The starting design was a nanobody resting against a largely helical face of its target, a VapC family toxin from a type II toxin-antitoxin system in Acidobacteriota. All three of its binding loops, CDR1 to CDR3, reached that face. Every structure and outcome described here was computed, and none came from an assay.

Target sequence: MAAIDTNVLVRLVTRDDAAQAEKADVFVTKHQPVLVTQLSVLELVWVLMSSYGMGKAKVIQVVRALLEMAELDLERPALLEAALETWEGAKADFADCFILETVKAASETPLGAFDATLAKLEGCKRL

Starting nanobody: QVQLQESGGGLVQPGGSLRLSCAASGTFSVQIRMGWYRQAPGKERELVASINYLGSTNYAESVEGRFTISRDNVKNTLYLQMNSLKPEDTAMYYCRDEFTRSWGQGTQVTVSS

In silico complex, binder last:
């Protein structure tokens, strides 16, 4: 099974560089399904929000669309969906919601947190 | 599923104008990069214009200066303003969500005297 990194994933999603998007399409088509790691999804979310100014609702739609693409094998898709659901209703950022859901999936709550917005979520303990 | 519905096509005389619209809906309508394509009878479908989420645009050389692509991110609608139409612009026009690779069903534009 092949994989793609964050930059390739960004090209597939944004298609702002047509030549690189085409090369990415060829690679993904040839090797499908290709692995997309959790770290690459986290970085994609950051890029879409910071570089594209996308709001949370739109970014959630993008990641859910990636989860539905047969040519991509997103790492631990149930965990990713749980993190999206938690993030949708939270003021904490996506990475924090992903950390919390990872801890919950491992049955290792409470997650100790200094940040007030994260600490308010179920499964956290304010330090 | 993304659903794309084009409208605004029709019959127009050379030199005339039309404004095409594409309404996007559905579970995965993300609209990061959207494009207008056209296909004349017996020819391959070709890119006319595209626009990204930030409003950055690309145009085919044959339409630059005459066509303007725009988008309304609140209404989830893509537009193509077509001015100074020529018989060569006669084609079926399609919108496309470049990320999901979804196509609309098309709207016919016919430029004829």
């Amino acid at each position: 099974m092949a994989a793609i990194d964050t930059n390739v994933l960004v090209r597939l999603v944004t298609r702002d560089d047509a030549a690189q998007a085409e090369k990415a399409d060829v690679f993904v088509t040839k090797h499908q399904p290709v692995l997309v790691t959790q770290l690459s999804v986290l970085e994609l979310v950051w890029v879409l929000m910071s570089s594209y100014g996308m709001g949370k609702a739109k970014v959630i739609q993008v990641v859910r669309a990636l989860l539905e693409m047969a040519e991509l094998d997103l790492e631990r898709p149930a965990l990713l969906e749980a993190a999206l659901e938690t993030w949708e209703g939270a003021k904490a950022d996506f990475a924090d919601c992903f950390i919390l859901e990872t801890v919950k999936a491992a049955s290792e709550t409470p997650l100790g947190a200094f940040d007030a917005t994260l600490a308010k979520l179920e499964g956290c303990k304010r330090l | 599923q993304v659903q794309l519905q084009e409208s605004g096509g029709g019959l127009v005389q050379p030199g005339g104008s039309l404004r095409l619209s594409c309404a996007a809906s559905g579970t995965f309508s993300v609209q990061i990069r959207m494009g207008w394509y056209r296909q004349a009878p017996g020819k391959e479908r070709e890119l006319v214009a595209s626009i990204n989420y930030l409003g950055s645009t690309n145009y085919a050389e044959s339409v630059e200066g005459r066509f303007t692509i725009s988008r309304d991110n609140v209404k989830n609608t893509l537009y193509l303003q077509m001015n100074s139409l020529k018989p060569e612009d006669t084609a079926m026009y399609y919108c496309r969500d470049e990320f999901t690779r979804s196509w609309g069903q098309g709207t016919q534009v016919t430029v004829s005297s």

Numbering runs sequentially along each chain, not by an antibody scheme. The nanobody's Phe28, Val30, Ile32 and Phe99 covered a mostly hydrophobic patch that included target Val13, Val62 and Ala65. Its Arg33, Asn52 and Glu98 met the polar target loop carrying Arg15 and Asp16, while Tyr53 and Leu54 lay against the target's Tyr52 to Lys58 stretch. Each mutant was made from the best design so far, called the template, and compared with it. All mutations were in the nanobody.

The first mutant, p.Ser29Pro + p.Ile32Asn, altered CDR1, where Ser29 grazed target Lys58 and Gln61, and Ile32 nestled against target Val13, Thr14, Met54 and Val62. The predicted effect was strongly negative. No reliable binding arrangement emerged. Asparagine may have suited the greasy patch poorly, or proline may have distorted the loop.

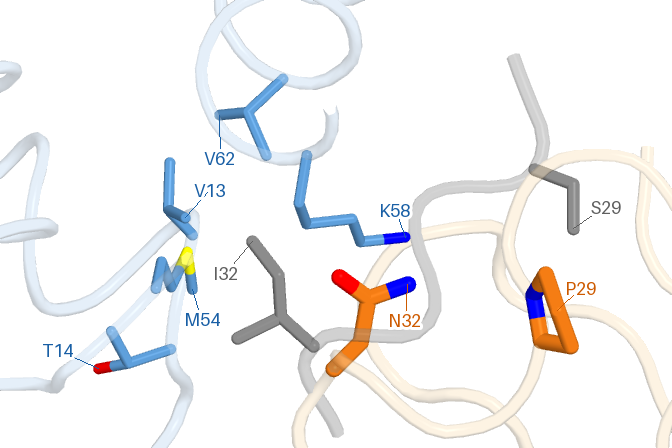
p.Ile32Asn + p.Ser29Pro near target Val13, Met54 and Val62, with old side chains gray, new ones orange and target residues blue. Here and below, any dashes link polar atoms that lie close in one sampled model; some don't hold up in repeat predictions, and the text doesn't count them.

In p.Arg33His, the residue replaced was a CDR1 arginine that lay along target Arg15, hydrogen-bonded to its backbone and formed a salt bridge with target Asp16. This was expected to reduce affinity greatly. The nanobody's position became uncertain, possibly because the shorter, mostly neutral histidine could not replace those interactions in this setting.

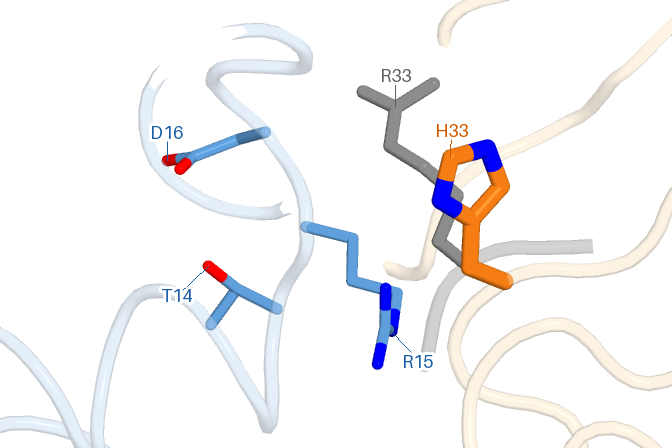
p.Arg33His beside target Thr14, Arg15 and Asp16.

Next came p.Leu54Gln + p.Arg101Lys. Leu54 in CDR2 leaned on target Tyr52, while Arg101 in CDR3 formed salt bridges with target Asp25 and Glu71 but sat near the like-charged target Arg15. The pair was expected to enhance affinity and became the template. Gln54 still met Tyr52, Lys101 kept the Asp25 bridge and its proximity to Arg15 but lost Glu71, and Ile32 gained contact with target Lys58. These contacts did not clearly explain the gain, and neither mutation could be credited alone.

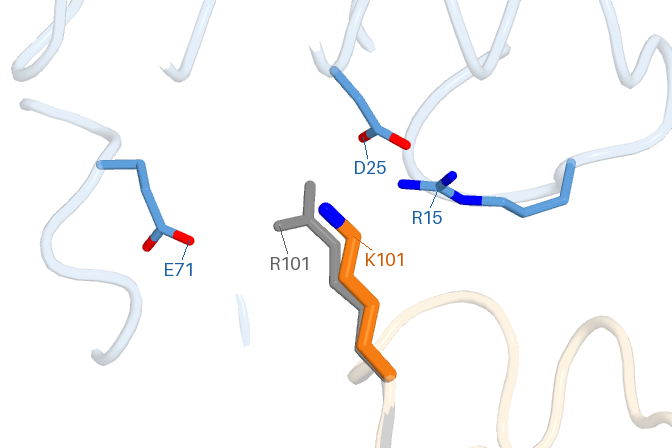
p.Arg101Lys with target Arg15, Asp25 and Glu71.

Two CDR2 neighbors changed in p.Tyr53Met + p.Gln54Val: Tyr53 had rested on target Met54 and Lys58, and Gln54 on target Tyr52. A large negative effect was predicted. The complex could not be modelled with confidence, perhaps owing to the lost ring, the shorter reach of valine, or both.

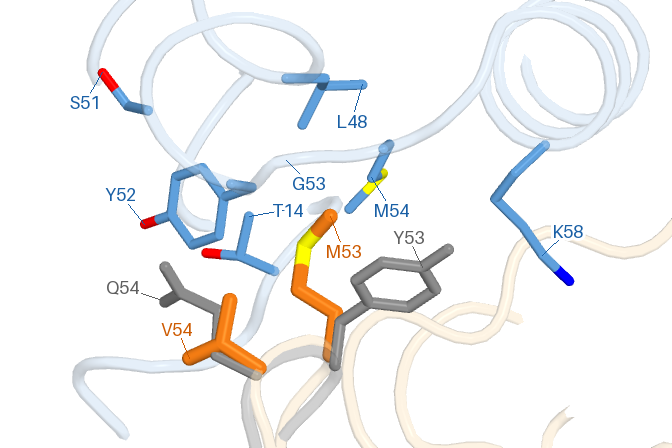
p.Tyr53Met + p.Gln54Val, overlaid on the template's pose, near target Tyr52, Met54 and Lys58.

The mutation p.Gln54Asn shortened the side chain touching target Tyr52 by one carbon. Affinity was expected to fall sharply, and no dependable pose remained. Since leucine and glutamine had both been accommodated, asparagine may have failed by offering neither the greasy surface of one nor the reach of the other.

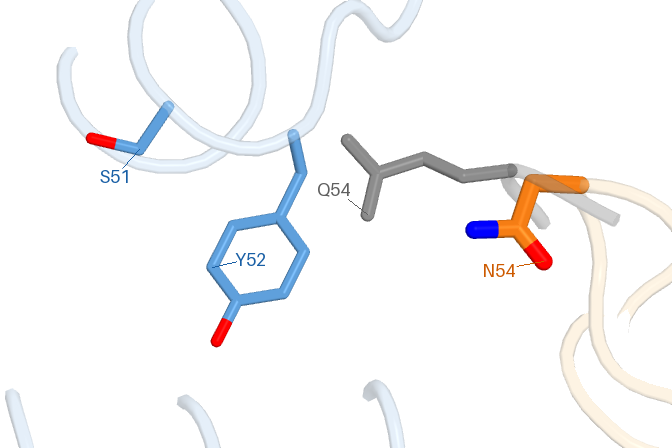
p.Gln54Asn beside target Ser51 and Tyr52.

With p.Arg33Tyr, an aromatic ring replaced the arginine that bonded to the target's Arg15 backbone and paired with its Asp16. The predicted effect was heavily negative. Docking was uncertain, and a bulky neutral ring probably could not reproduce those polar contacts.

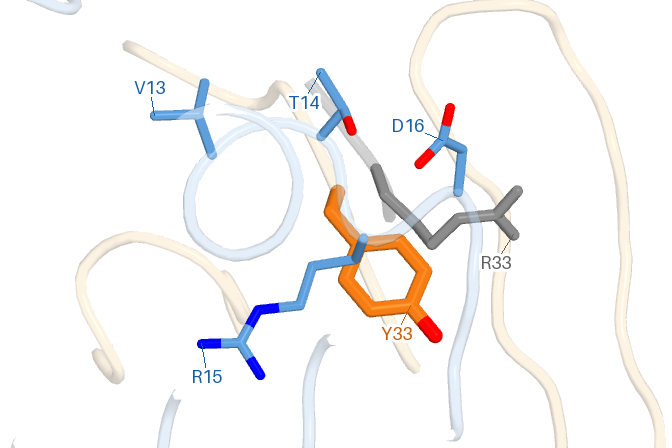
p.Arg33Tyr near target Thr14, Arg15 and Asp16.

The mutant p.Tyr53Ala trimmed the ring lying against target Met54 and Lys58 down to a methyl group. It was expected to reduce affinity substantially. The nanobody found no clear seat, suggesting that the ring supplied needed contact with methionine and the hydrocarbon stem of lysine.

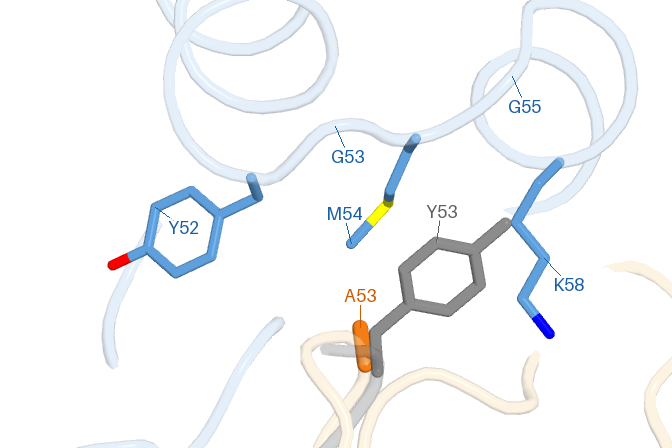
p.Tyr53Ala facing target Met54 and Lys58.

In p.Arg33His + p.Asn52Thr, both of the nanobody's partners for target Asp16 changed: Arg33, which also held the target's Arg15 backbone, and Asn52, a CDR2 hydrogen-bonding residue. The predicted effect was positive, and both mutations were carried forward. His33 hydrogen-bonded to the backbone of target Thr14 and Arg15 and lay against Arg15, while Thr52 made no steady contact. Histidine had fared badly earlier, so context mattered. Thr52 may have let it settle against the loop, although the template had also changed at positions 54 and 101.

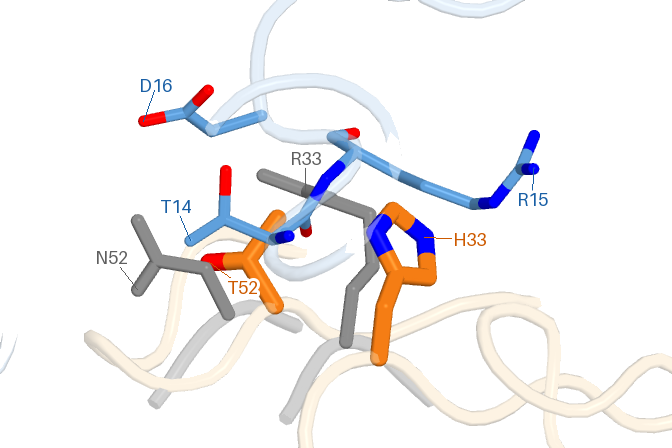
p.Arg33His + p.Asn52Thr with target Thr14, Arg15 and Asp16.

The mutation p.Phe99Gly removed the CDR3 ring seated among target Val13, Val62, Ala65, Leu66 and Met69. A steep drop in affinity was expected. No trustworthy pose was found, probably because glycine left this hydrophobic pocket empty and loosened the loop.

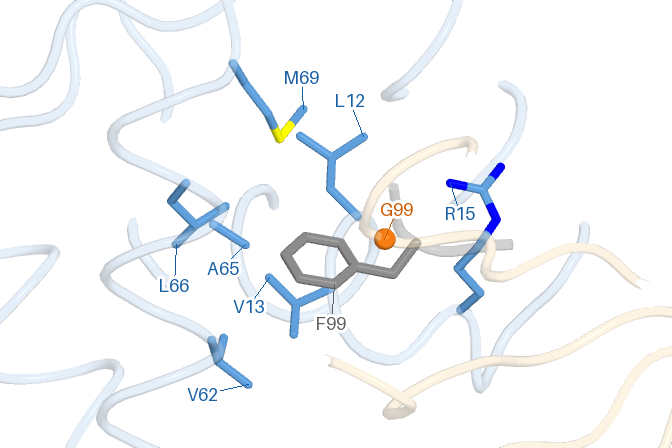
p.Phe99Gly amid target Val13, Val62, Ala65, Leu66 and Met69.

Back in CDR1, p.Ser29Asn + p.Val30Arg changed a serine that skimmed target Lys58 and Gln61 and a valine that pressed on target Gln61 and Val62. The predicted effect was negative and large, with the binding mode unresolved. A long cation near target Lys58 was a plausible cause, though Asn29 could have contributed.

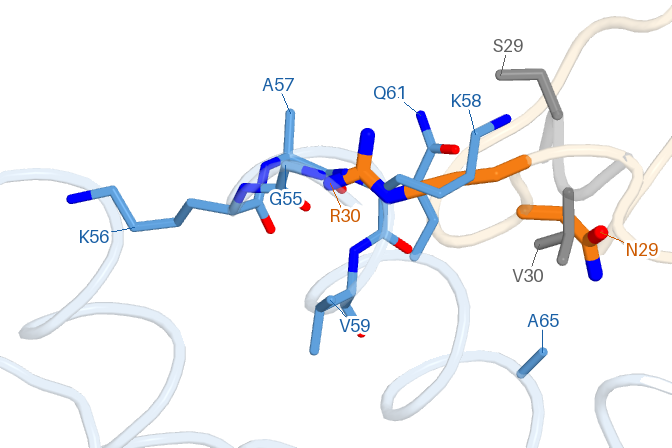
p.Val30Arg + p.Ser29Asn, overlaid on the template's pose, near target Lys58 and Gln61.

The mutant p.Ile32Phe + p.Tyr53Phe enlarged the residue touching target Val13, Thr14, Met54, Lys58 and Val62, and removed the hydroxyl from the ring on target Met54 and Lys58. Together they were expected to reduce affinity severely. The model gave no firm placement. Crowding at position 32 seemed likely, but the missing hydroxyl could not be excluded.

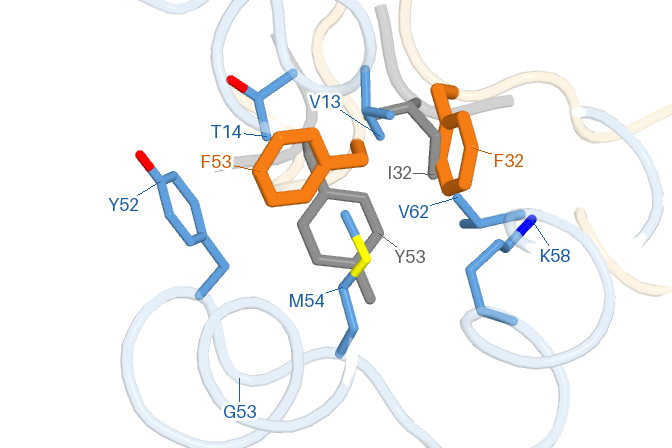
p.Ile32Phe + p.Tyr53Phe near target Val13, Met54, Lys58 and Val62.

With p.Phe99Ser, a small polar residue replaced the ring in the target pocket running from Val13 to Leu66 and Met69. The prediction was strongly negative. As with glycine, the pose was unreliable, which pointed to lost hydrophobic bulk more than to glycine's flexibility.

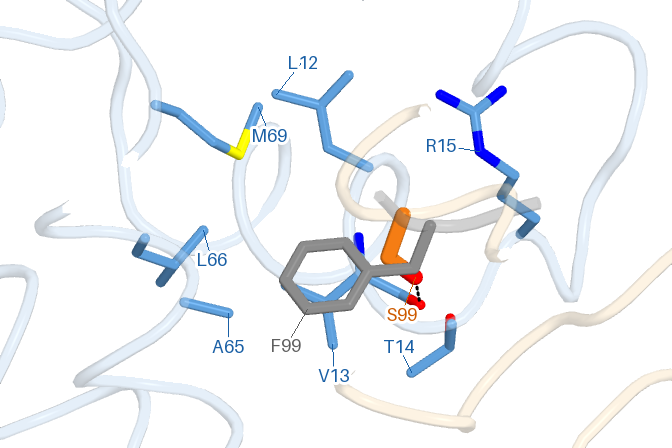
p.Phe99Ser facing target Val13, Ala65, Leu66 and Met69.

Its CDR3 neighbor was changed in p.Glu98Phe. Glu98 had hydrogen-bonded through its backbone to target Arg15. This was expected to reduce affinity considerably. Phe98 kept that bond, so the contacts did not explain the loss. The acid may have helped offset nearby positive charge or shape the loop.

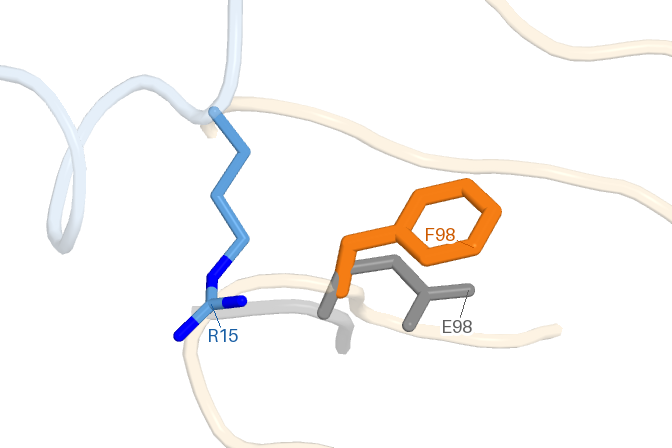
p.Glu98Phe beside target Arg15.

The mutation p.Ile32Tyr put a large ring where isoleucine had fitted among target Val13, Thr14, Met54, Lys58 and Val62. Its predicted effect was sharply negative. No convincing complex formed, consistent with a hollow too tight for an aromatic side chain.

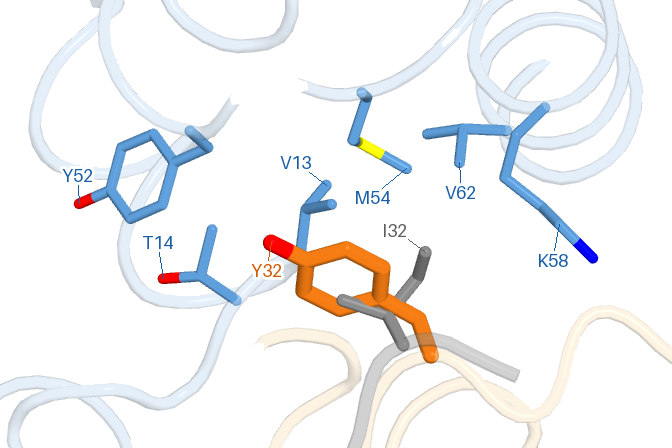
p.Ile32Tyr among target Val13, Thr14, Met54, Lys58 and Val62.

One position earlier, p.Gln31Met replaced a CDR1 glutamine that only brushed target Lys58. It was expected to enhance affinity and joined the template. Met31 had no consistent target contact, but Val30 now touched target Lys58 and Ile32 let go of target Thr14. The benefit was probably indirect, perhaps a small reseating of the loop.

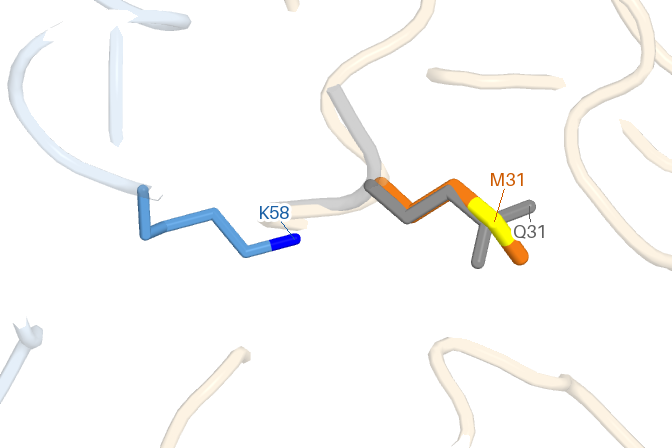
p.Gln31Met near target Lys58.

In p.Phe99Ser + p.Lys101Gly, the residues replaced were the ring in the target's hydrophobic pocket and the lysine that paired with target Asp25 near target Arg15. A major reduction in affinity was expected, and the placement was again doubtful. Ser99 alone had already been damaging, so this revealed little about position 101.

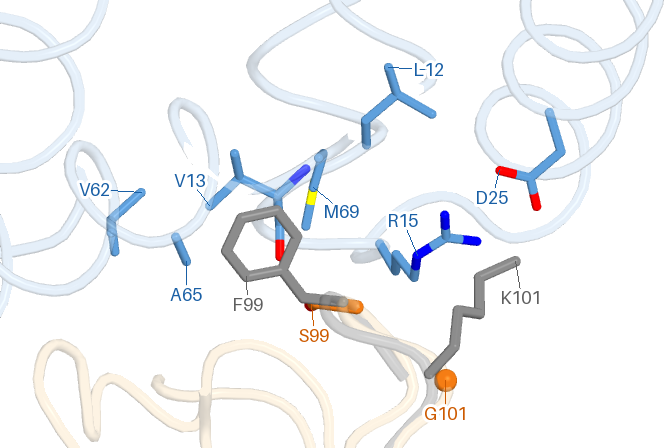
p.Phe99Ser + p.Lys101Gly, overlaid on the template's pose, near target Val13, Arg15, Asp25 and Met69.

The mutant p.Phe28Leu + p.Phe99Tyr changed a CDR1 ring resting on target Glu68 and the CDR3 ring enclosed by target Val13, Val62, Ala65, Leu66 and Met69. The predicted effect was very negative. No pose could be trusted. Burying a hydroxyl in that pocket may have been costly, though the smaller Leu28 might share responsibility.

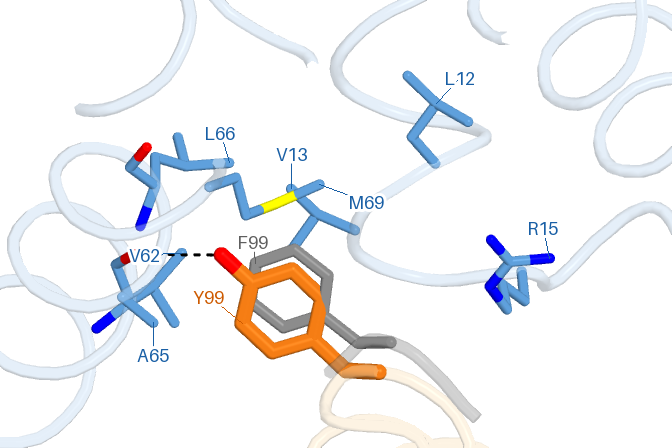
p.Phe99Tyr among target Val13, Val62, Ala65, Leu66 and Met69.

With p.Ile32Leu + p.His33Tyr, the changes fell on the isoleucine touching target Val13, Met54, Lys58 and Val62 and the histidine bonded to the target's Thr14 and Arg15 backbone. Affinity was expected to drop greatly. Leu32 kept the same partners, whereas Tyr33 lay against Arg15 without either hydrogen bond. Also lost were Val30's side-by-side contact with target Lys58, a contact the template's Thr52 made with target Asp16, and its Gln54 bond to the target's Ser51 backbone. Tyrosine was the likelier cause, given its earlier result at this position.

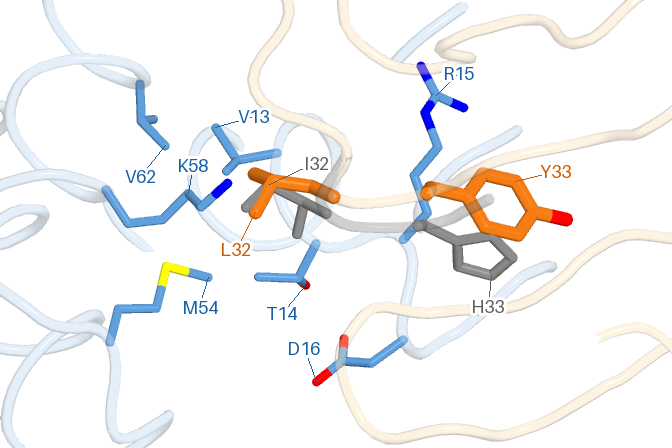
p.Ile32Leu + p.His33Tyr near target Val13, Thr14, Arg15 and Val62.

The mutant p.Tyr53Phe + p.Phe99Val altered the ring on target Met54 and the ring in the target pocket beside Ala65 and Leu66. A strongly negative effect was predicted, with no well-defined complex. Valine was probably too small for the pocket, although Phe53 was never tested alone.

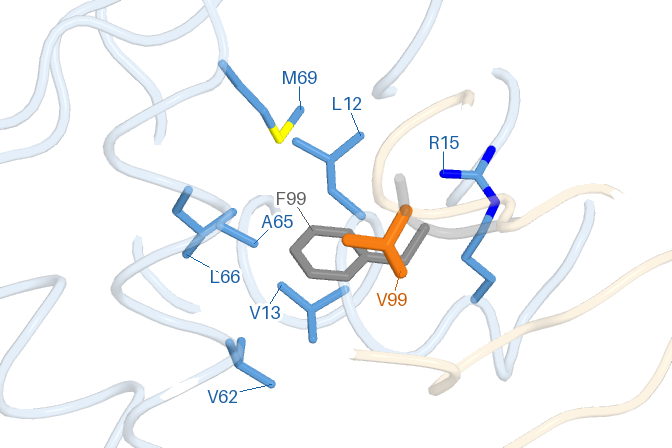
p.Phe99Val amid target Val13, Val62, Ala65, Leu66 and Met69.

The best design overall carried p.Gln31Met + p.Arg33His + p.Asn52Thr + p.Leu54Gln + p.Arg101Lys. It was expected to enhance affinity greatly over the start, and its interface was modelled with confidence. That interface also included framework Asn76 hydrogen-bonding to target Lys58, and Thr100 touching target Met69.

Final nanobody: QVQLQESGGGLVQPGGSLRLSCAASGTFSVMIHMGWYRQAPGKERELVASITYQGSTNYAESVEGRFTISRDNVKNTLYLQMNSLKPEDTAMYYCRDEFTKSWGQGTQVTVSS

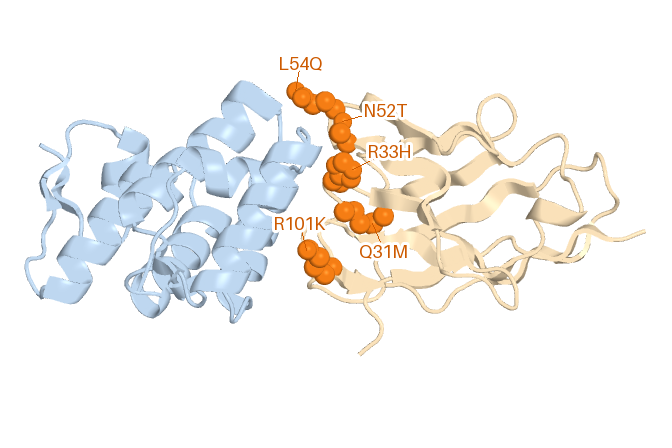
The whole final complex, with the target pale blue, the nanobody pale orange and side chains differing from the start as orange spheres.

For this target, the predictions favored a closely fitted hydrophobic core: phenylalanine at nanobody position 99 in the pocket of target Val13, Val62, Ala65, Leu66 and Met69, a branched aliphatic residue at 32, valine at 30 and tyrosine at 53 against target Met54. Around it they favored hydrogen bonds to the target's backbone, from His33 (accompanied by Thr52) and Gln54, along with glutamate at 98, a positive residue at 101 facing target Asp25, and methionine at 31. They argued against small residues at 99 or 53, asparagine at 54, tyrosine at 32 or 33 and phenylalanine at 98. Arginine at 30 and tyrosine at 99 also looked unfavorable, though each was seen only alongside another mutation.